The site on this target, a putative peroxiredoxin from Sphingobium, posed a problem of mixed chemistry. Its helices and an adjoining loop presented mostly aliphatic side chains alongside acidic ones, so a binder had to cover nonpolar surface while accommodating charge. The binder was a nanobody, numbered here sequentially along its chain. All structures and changes in binding were computational predictions, unconfirmed by measurement.

Target sequence: MRDLRIIVTTGDAERLRGALVLACAQAALGGQASIFLQLDAVGLLQPSTQAPRDDAHRAAGLPTLATLVEEAVALGVTLTACQSGLALYRLSVGELPDGVEVGGPVSFLQATHDQARLILA

Starting nanobody: QVQLQESGGGLVQAGGSLRLSCKASGIILELFLVTWYRQAPGKERELVALIALGDNTKTVDSVKGRFTISRDNVQNTVYLEMNNLKPEDTAVYYCNARDLDTMLGYWGQGTQVTVSS

The predicted pose of the binder on its target:
């Protein structure tokens, strides 16, 4: 199964939810899935606040953004926050959800082999 | 109609063991991500363990080595075996079954686990 590697760059919570859903599905099928969060997307990992539209998702019987992140990490999805995004939002590594890694675009591309499926969400 | 029913909770002394069961009707648990959560009074619900397709399991560090999640597909039941229980394990334990194709989740009613010191 080809690796699934997803880049998320916007602060639009719906885009990160979509990326997490696909990554969880890939992991459940026994594949490797990675999400690289850049720029405003890193802001969606800030602690202690509801993500936009969490109430609407909960009302529909769907997980909140925080639940998606937690389940994805537990399923073995690699979530990486870009160092520049941490700087943009003044977030320390300790404020990220458990299991989220820190990295940059060079290391992300170095880990992306030629047969990987690369998606910009 | 989908129903999840937790059972197996109760009062136990520290160091003891319990086995929780999550039995389903209306869905086939083998096809779902099944997660045990727990919620202590005044605390947020927290993930404890999960089992995915192909019997891939994960447990959180606080219960690693003490709790084991497993699935019996014939009985359509997921188990949480809890050993060497500690007072901090006291909580209501909930199972959740999530269809990873739709992301819809189903919750049980919960079962109380109380660990006395």
């Amino acid at each position: 199964m080809r690796d699934l590697r997803i880049i998320v760059t916007t602060g639009d919570a719906e885009r990160l939810r979509g990326a997490l859903v696909l990554a969880c599905a890939q992991a459940a099928l026994g594949g490797q899935a990675s999400i690289f969060l850049q720029l405003d997307a890193v802001g969606l990992l800030q602690p202690s606040t509801q993500a936009p539209r969490d109430d609407a998702h909960r009302a529909a019987g769907l997980p909140t953004l925080a639940t998606l992140v937690e389940e994805a990490v537990a399923l073995g999805v690699t979530l990486t926050a870009c160092q520049s995004g941490l700087a943009l939002y003044r977030l320390s590594v300790g404020e990220l959800p458990d299991g989220v890694e820190v990295g940059g675009p060079v290391s992300f591309l170095q880990a992306t082999h030629d047969q990987a499926r690369l998606i910009l969400a | 109609q989908v129903q999840l029913q937790e059972s197996g909770g109760g009062l136990v002394q520290a160091g003891g063991s319990l086995r929780l069961s999550c039995k389903a009707s209306g869905i086939i648990l083998e096809l779902f991500l099944v997660t045990w959560y727990r919620q202590a009074p005044g605390k947020e619900r927290e993930l404890v363990a999960l089992i995915a397709l192909g019997d891939n399991t994960k447990t959180v560090d606080s219960v690693k080595g003490r709790f084991t999640i497993s699935r019996d597909n014939v009985q359509n039941t997921v188990y949480l075996e809890m050993n060497n229980l500690k007072p901090e394990d006291t909580a209501v334990y909930y199972c959740n079954a999530r269809d990873l194709d739709t992301m819809l989740g189903y919750w049980g009613q919960g079962t109380q686990v109380t660990v006395s010191s």

Each mutant was made from and compared with the template, the best design up to that point, and replaced it only when predicted to bind better. All substitutions were in the nanobody.

## Mutant 1: L50I, N96S

L50 in CDR2 lay against target A74 and L75, while N96 in CDR3 grazed target E71. With both substitutions, predicted affinity stayed about level. I50 traded L75 for E71, which nanobody L33 also reached, and S96 made no lasting contact. The gains and losses may have balanced.

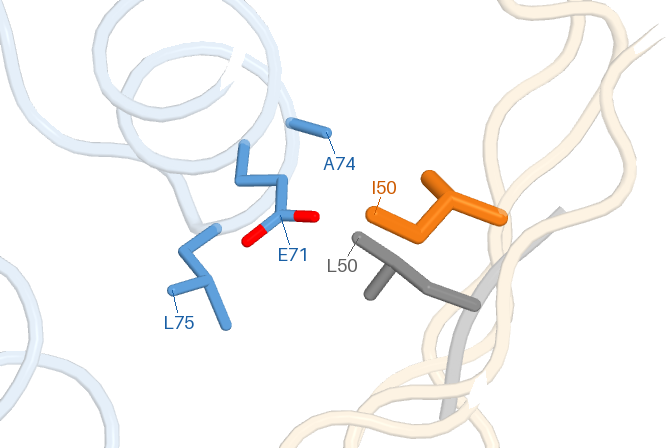
L50I beside target E71, A74 and L75, with the old side chain gray, the new one orange and target residues blue. Here and below, any dashes link polar atoms that lie close in one sampled model; the discussion ignores those that don't recur across predictions.

## Mutant 2: T35R

T35 in CDR1 only brushed target E71. Carrying T35R, the binder formed a far weaker predicted interaction than the template. R35 made a salt bridge with E71, but framework Y37 lost its hydrogen bond to that glutamate and framework L47 left target E70. The long arginine probably disrupted a site already served by nanobody Y37 and R98.

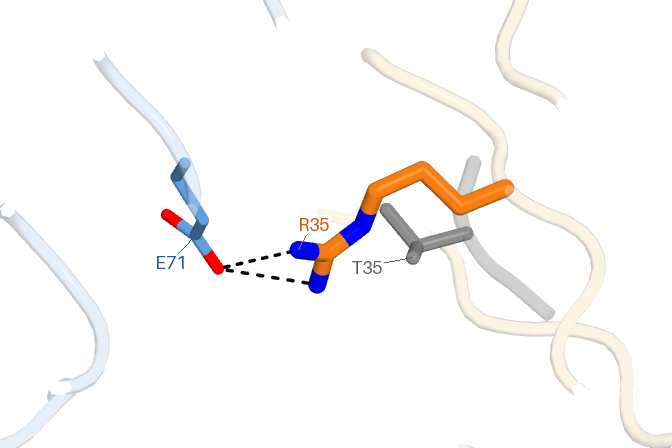
T35R beside target E71.

## Mutant 3: M103N

M103 in CDR3 rested on target V21 and P63. Following M103N, predicted binding was reduced. N103 kept these neighbors and added L62, while nanobody L104 lost target G61. A polar amide was probably a poor match for this nonpolar patch.

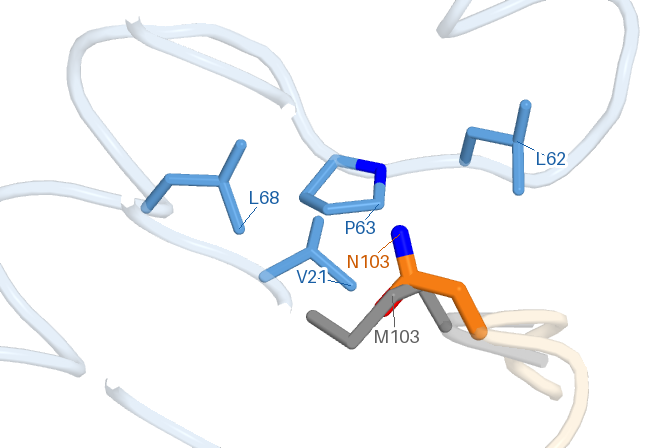
M103N with target V21, L62, P63 and L68.

## Mutant 4: G105L

G105 in CDR3 formed a backbone-to-backbone hydrogen bond with target G61. After G105L, computed affinity was much lower. L105 retained the bond and added contacts with target L62 and P63, so the contacts did not explain the loss. The loop may have needed a backbone geometry that only glycine adopts easily.

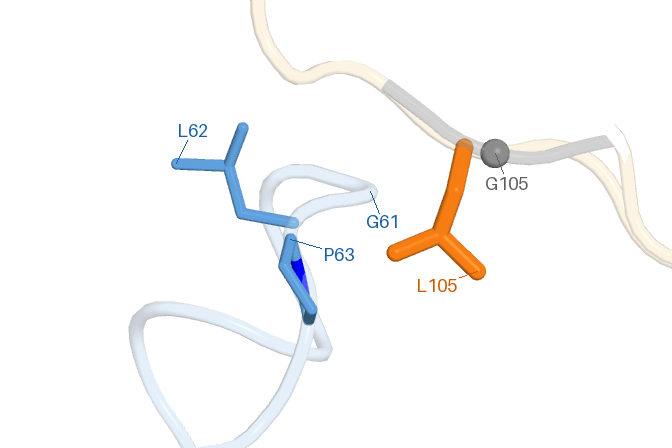
G105L with target G61, L62 and P63.

## Mutant 5: L33A

L33 in CDR1 leaned on target L75. With L33A, predicted affinity increased, and this mutant became the template. A33 hardly reached L75, but L100 in CDR3 now settled against target A28 and L75. Trimming one side chain apparently made room for another to cover the helical surface.

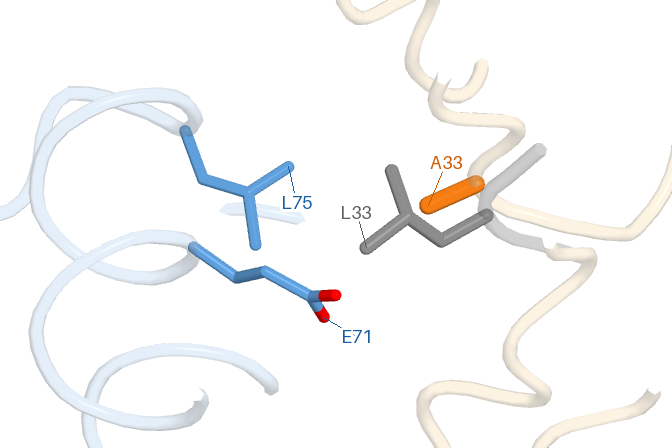
L33A beside target E71 and L75.

## Mutant 6: L53E, M103I

L53 in CDR2 skimmed target A28, and M103 contacted target V21 and P63. Carrying L53E and M103I, the binder was predicted to interact more weakly than the template. E53 remained marginal, and I103 added target L62. Either the unpaired charge or the branched isoleucine could have been responsible.

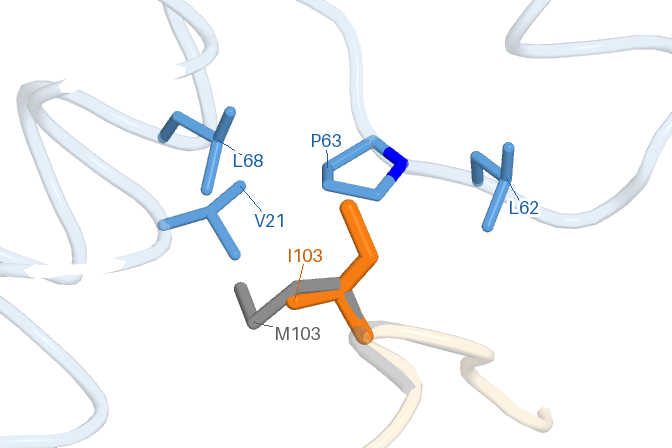
M103I with target V21, L62, P63 and L68.

## Mutant 7: M103F

The methionine on target V21 and P63 was replaced by phenylalanine. Following M103F, modelled binding was reduced. F103 kept V21 and reached C24 and L68 but left P63, and nanobody L100 lost target L75. The rigid ring probably shifted CDR3, suggesting that shape mattered here as well as hydrophobicity.

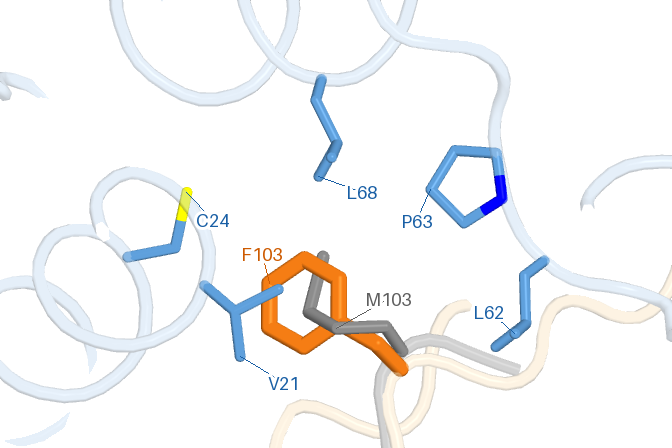
M103F with target V21, C24, L62, P63 and L68.

## Mutant 8: K58R

K58 in CDR2 lay along target A74. After K58R, predicted affinity was essentially the same. R58 made the same contact, consistent with either long, basic side chain serving here.

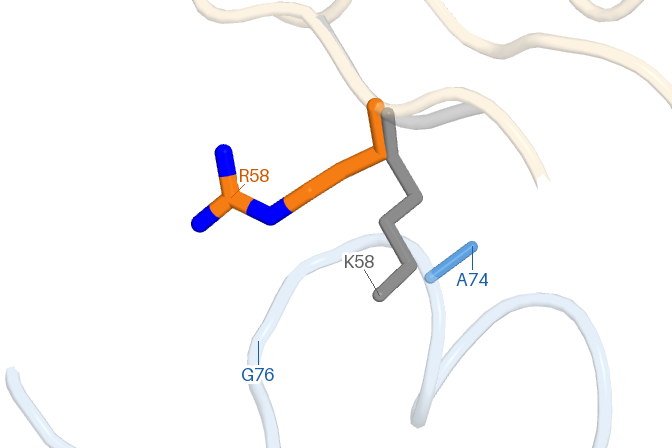
K58R beside target A74 and G76.

## Mutant 9: G105F

G105, the backbone partner of target G61, was changed to phenylalanine. With G105F, affinity was expected to fall sharply. The complex could not be modelled reliably, leaving the new contacts unknown. As with leucine, crowding or backbone strain was a plausible cause.

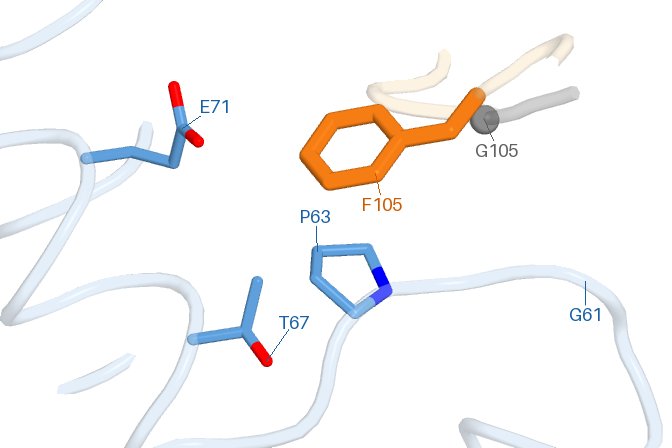
G105F with target G61, P63, T67 and E71.

## Mutant 10: T35I, L100M

T35 sat at the fringe of target E71, and L100 covered target A28 and L75. Carrying T35I and L100M, the binder roughly matched the template in predicted binding. I35 pressed against E71, M100 exchanged L75 for C24, and nanobody R98 lost its packing against E71. These modest changes seemed to redistribute contacts without net benefit.

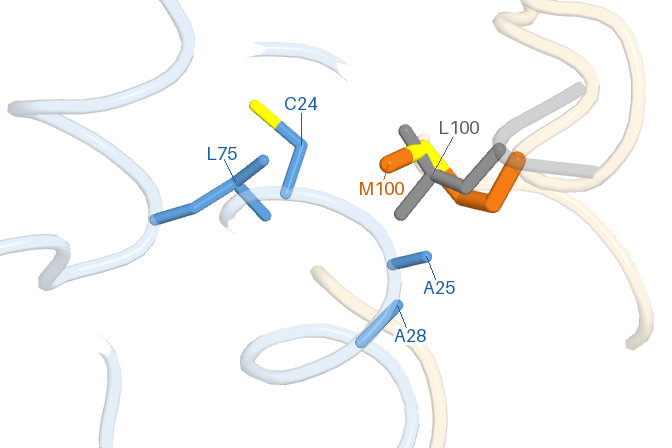
L100M with target C24, A25, A28 and L75.

## Mutant 11: L50Y

L50 spanned target A74 and L75. Following L50Y, predicted binding was greatly reduced. Y50 kept both contacts and hydrogen-bonded to the A74 backbone, but nanobody L47 lost a backbone hydrogen bond to target E70. The ring may have wedged the framework away from the helix.

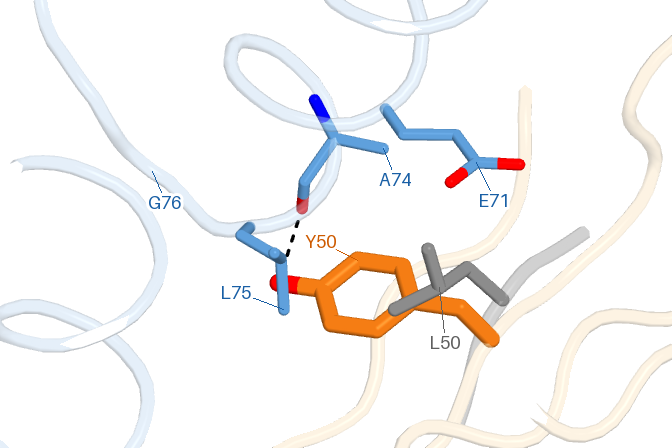
L50Y with target E71, A74, L75 and G76.

## Mutant 12: L50W

The same leucine, on target A74 and L75, was changed to tryptophan. After L50W, computed affinity was far lower. Like tyrosine, W50 gained a hydrogen bond to the A74 backbone while the bond between nanobody L47 and target E70 disappeared. Aromatic bulk again seemed the likely problem.

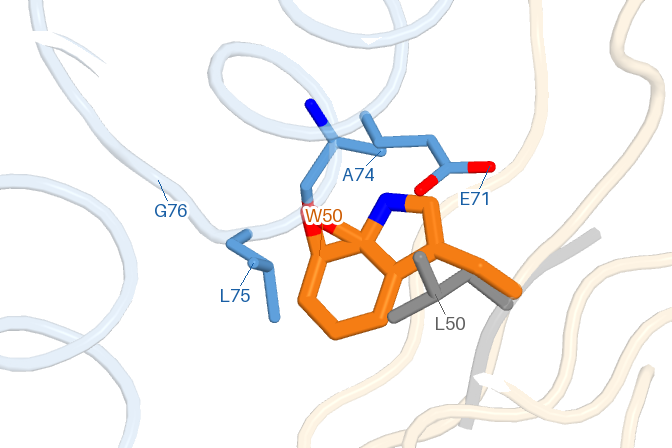
L50W with target E71, A74, L75 and G76.

## Mutant 13: L31I, A33L

In CDR1, L31 had no persistent target contact and A33 just reached target L75. With L31I and the reversion A33L, predicted affinity decreased. I31 stayed clear of the target, whereas L33 met E71 and L75, and nanobody L50 lost L75. Together with mutant 5, this suggested that leucine at 33 crowded its neighbors.

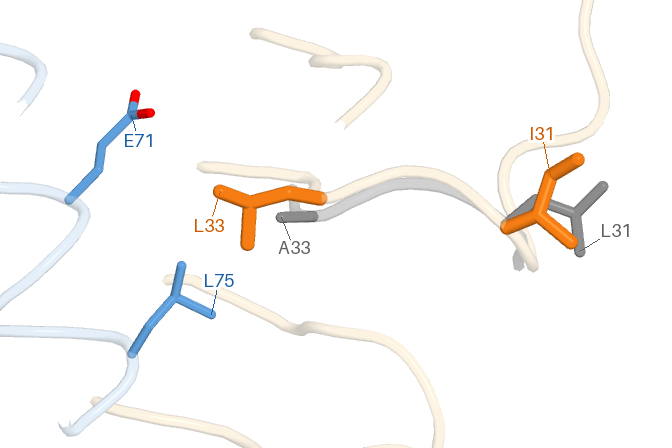
A33L and L31I, shown with target E71 and L75.

## Mutant 14: L50V, L104Q

L50 contacted target A74 and L75, and L104 in CDR3 lay on target G61 and L62. Carrying L50V and L104Q, the binder formed a weaker predicted interaction than the template. V50 reached only A74, and Q104 exchanged its packing for a hydrogen bond to the backbone of target A60. Lost nonpolar contact at either position could have accounted for the decline.

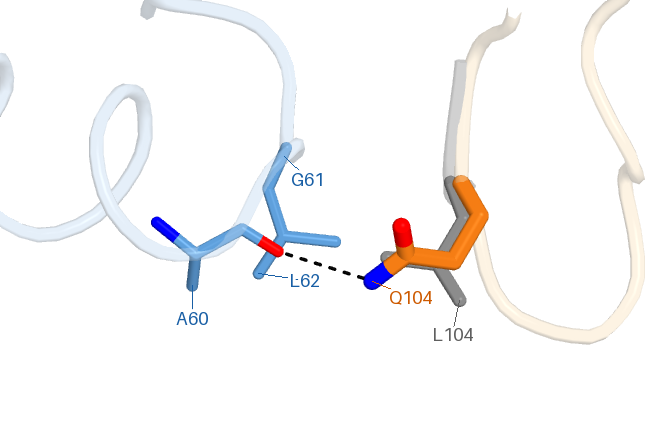
L104Q with target A60, G61 and L62.

## Mutant 15: K58I, M103I

K58 touched target A74, and M103 touched target V21 and P63. Following K58I and M103I, modelled binding was strongly reduced. Both isoleucines kept these partners and I103 added L62, so the contacts offered no explanation. The drop exceeded that of mutant 6, which shared M103I, hinting at a cost for K58I, although neither substitution was tested alone.

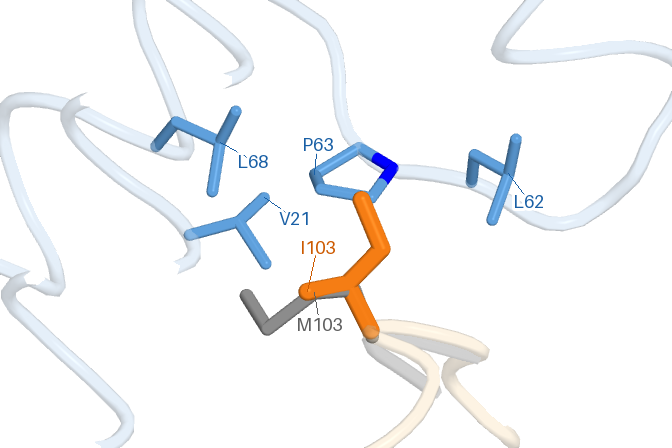
M103I with target V21, L62, P63 and L68.

## Mutant 16: G105P

G105, hydrogen-bonded to target G61, was changed to proline. After G105P, predicted affinity was much lower, and no dependable binding mode emerged. Proline restricts the backbone and lacks an amide hydrogen, either of which could have upset the pairing between the loops.

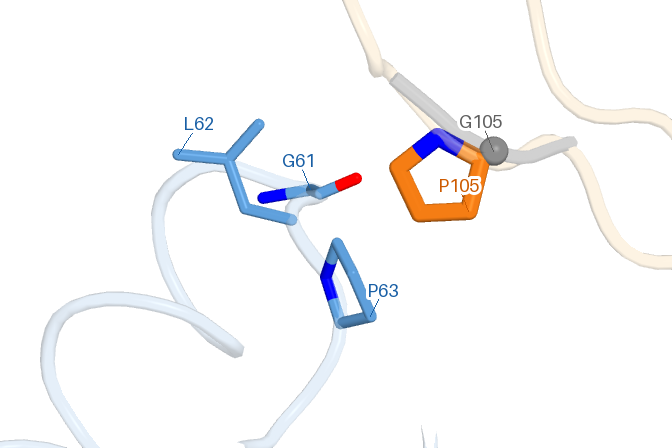
G105P laid onto the template's pose, with target G61, L62 and P63.

## Mutant 17: R98N, T102I

In CDR3, R98 lay against target P63 and E71 and formed a salt bridge with the latter, while T102 brushed target L62. With R98N and T102I, affinity was expected to drop steeply. The binder could not be placed with confidence. Loss of the salt bridge was the likelier cause, since asparagine is short and neutral, but T102I could have contributed.

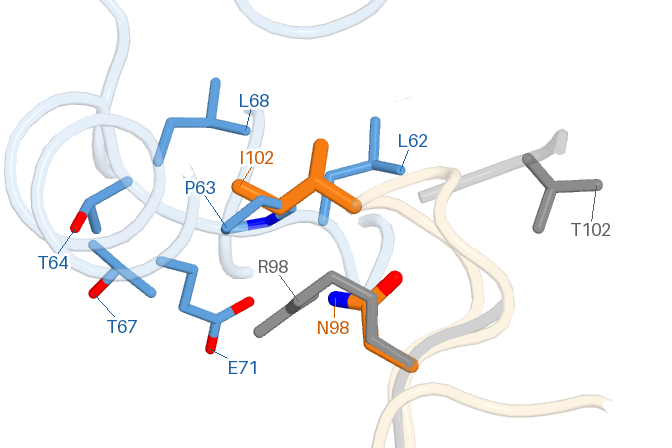
R98N and T102I laid onto the template's pose, with target L62, P63, T64, T67, L68 and E71.

## Mutant 18: L50M, L104I

L50 sat on target A74 and L75, and L104 on target G61 and L62. Carrying L50M and L104I, the binder formed a stronger predicted interaction and became the template. M50 retained A74 and L75 and extended to E71, while I104 kept only L62. Flexible methionine may have followed the helix more closely, but the gain could not be assigned to either substitution alone.

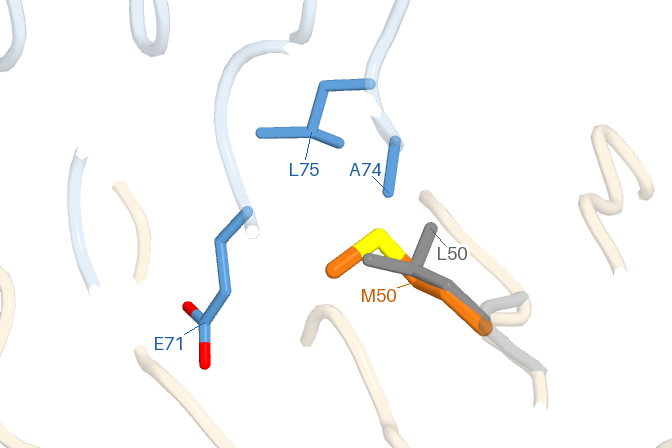
L50M with target E71, A74 and L75.

## The final design and its site

The best design overall carried L33A, L50M and L104I. It had a confidently modelled interface and was predicted to bind far better than the starting nanobody.

Final nanobody: QVQLQESGGGLVQAGGSLRLSCKASGIILELFAVTWYRQAPGKERELVAMIALGDNTKTVDSVKGRFTISRDNVQNTVYLEMNNLKPEDTAVYYCNARDLDTMIGYWGQGTQVTVSS

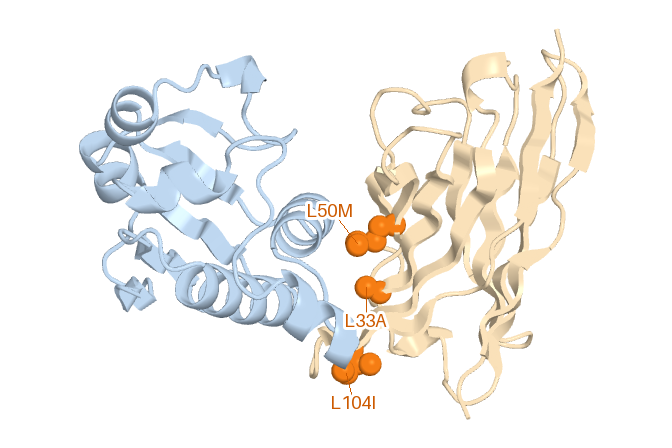
The whole final complex, with the target pale blue, the binder pale orange and side chains that differ from the start as orange spheres.

The predictions favored a few polar anchors surrounded by well-fitted aliphatic side chains. Nanobody R98 and Y37 engaged target E71, the L47 backbone bonded to target E70, and G105 paired with the backbone of target G61. Around these, the preferred residues were methionine at 103 over target V21 and P63, leucine or methionine at 100 near A28, and a nonpolar residue at 104 against L62. Along target A74 and L75, the predictions favored a flexible aliphatic chain at 50, lysine or arginine at 58, and a small residue at 33 that left room for its neighbors.

They disfavored aromatic rings at 50 and 103, asparagine at 103, arginine at 35, every tested replacement of G105 and, less certainly, loss of R98. A new hydrogen bond or salt bridge did not improve predicted binding when it came at the expense of existing contacts.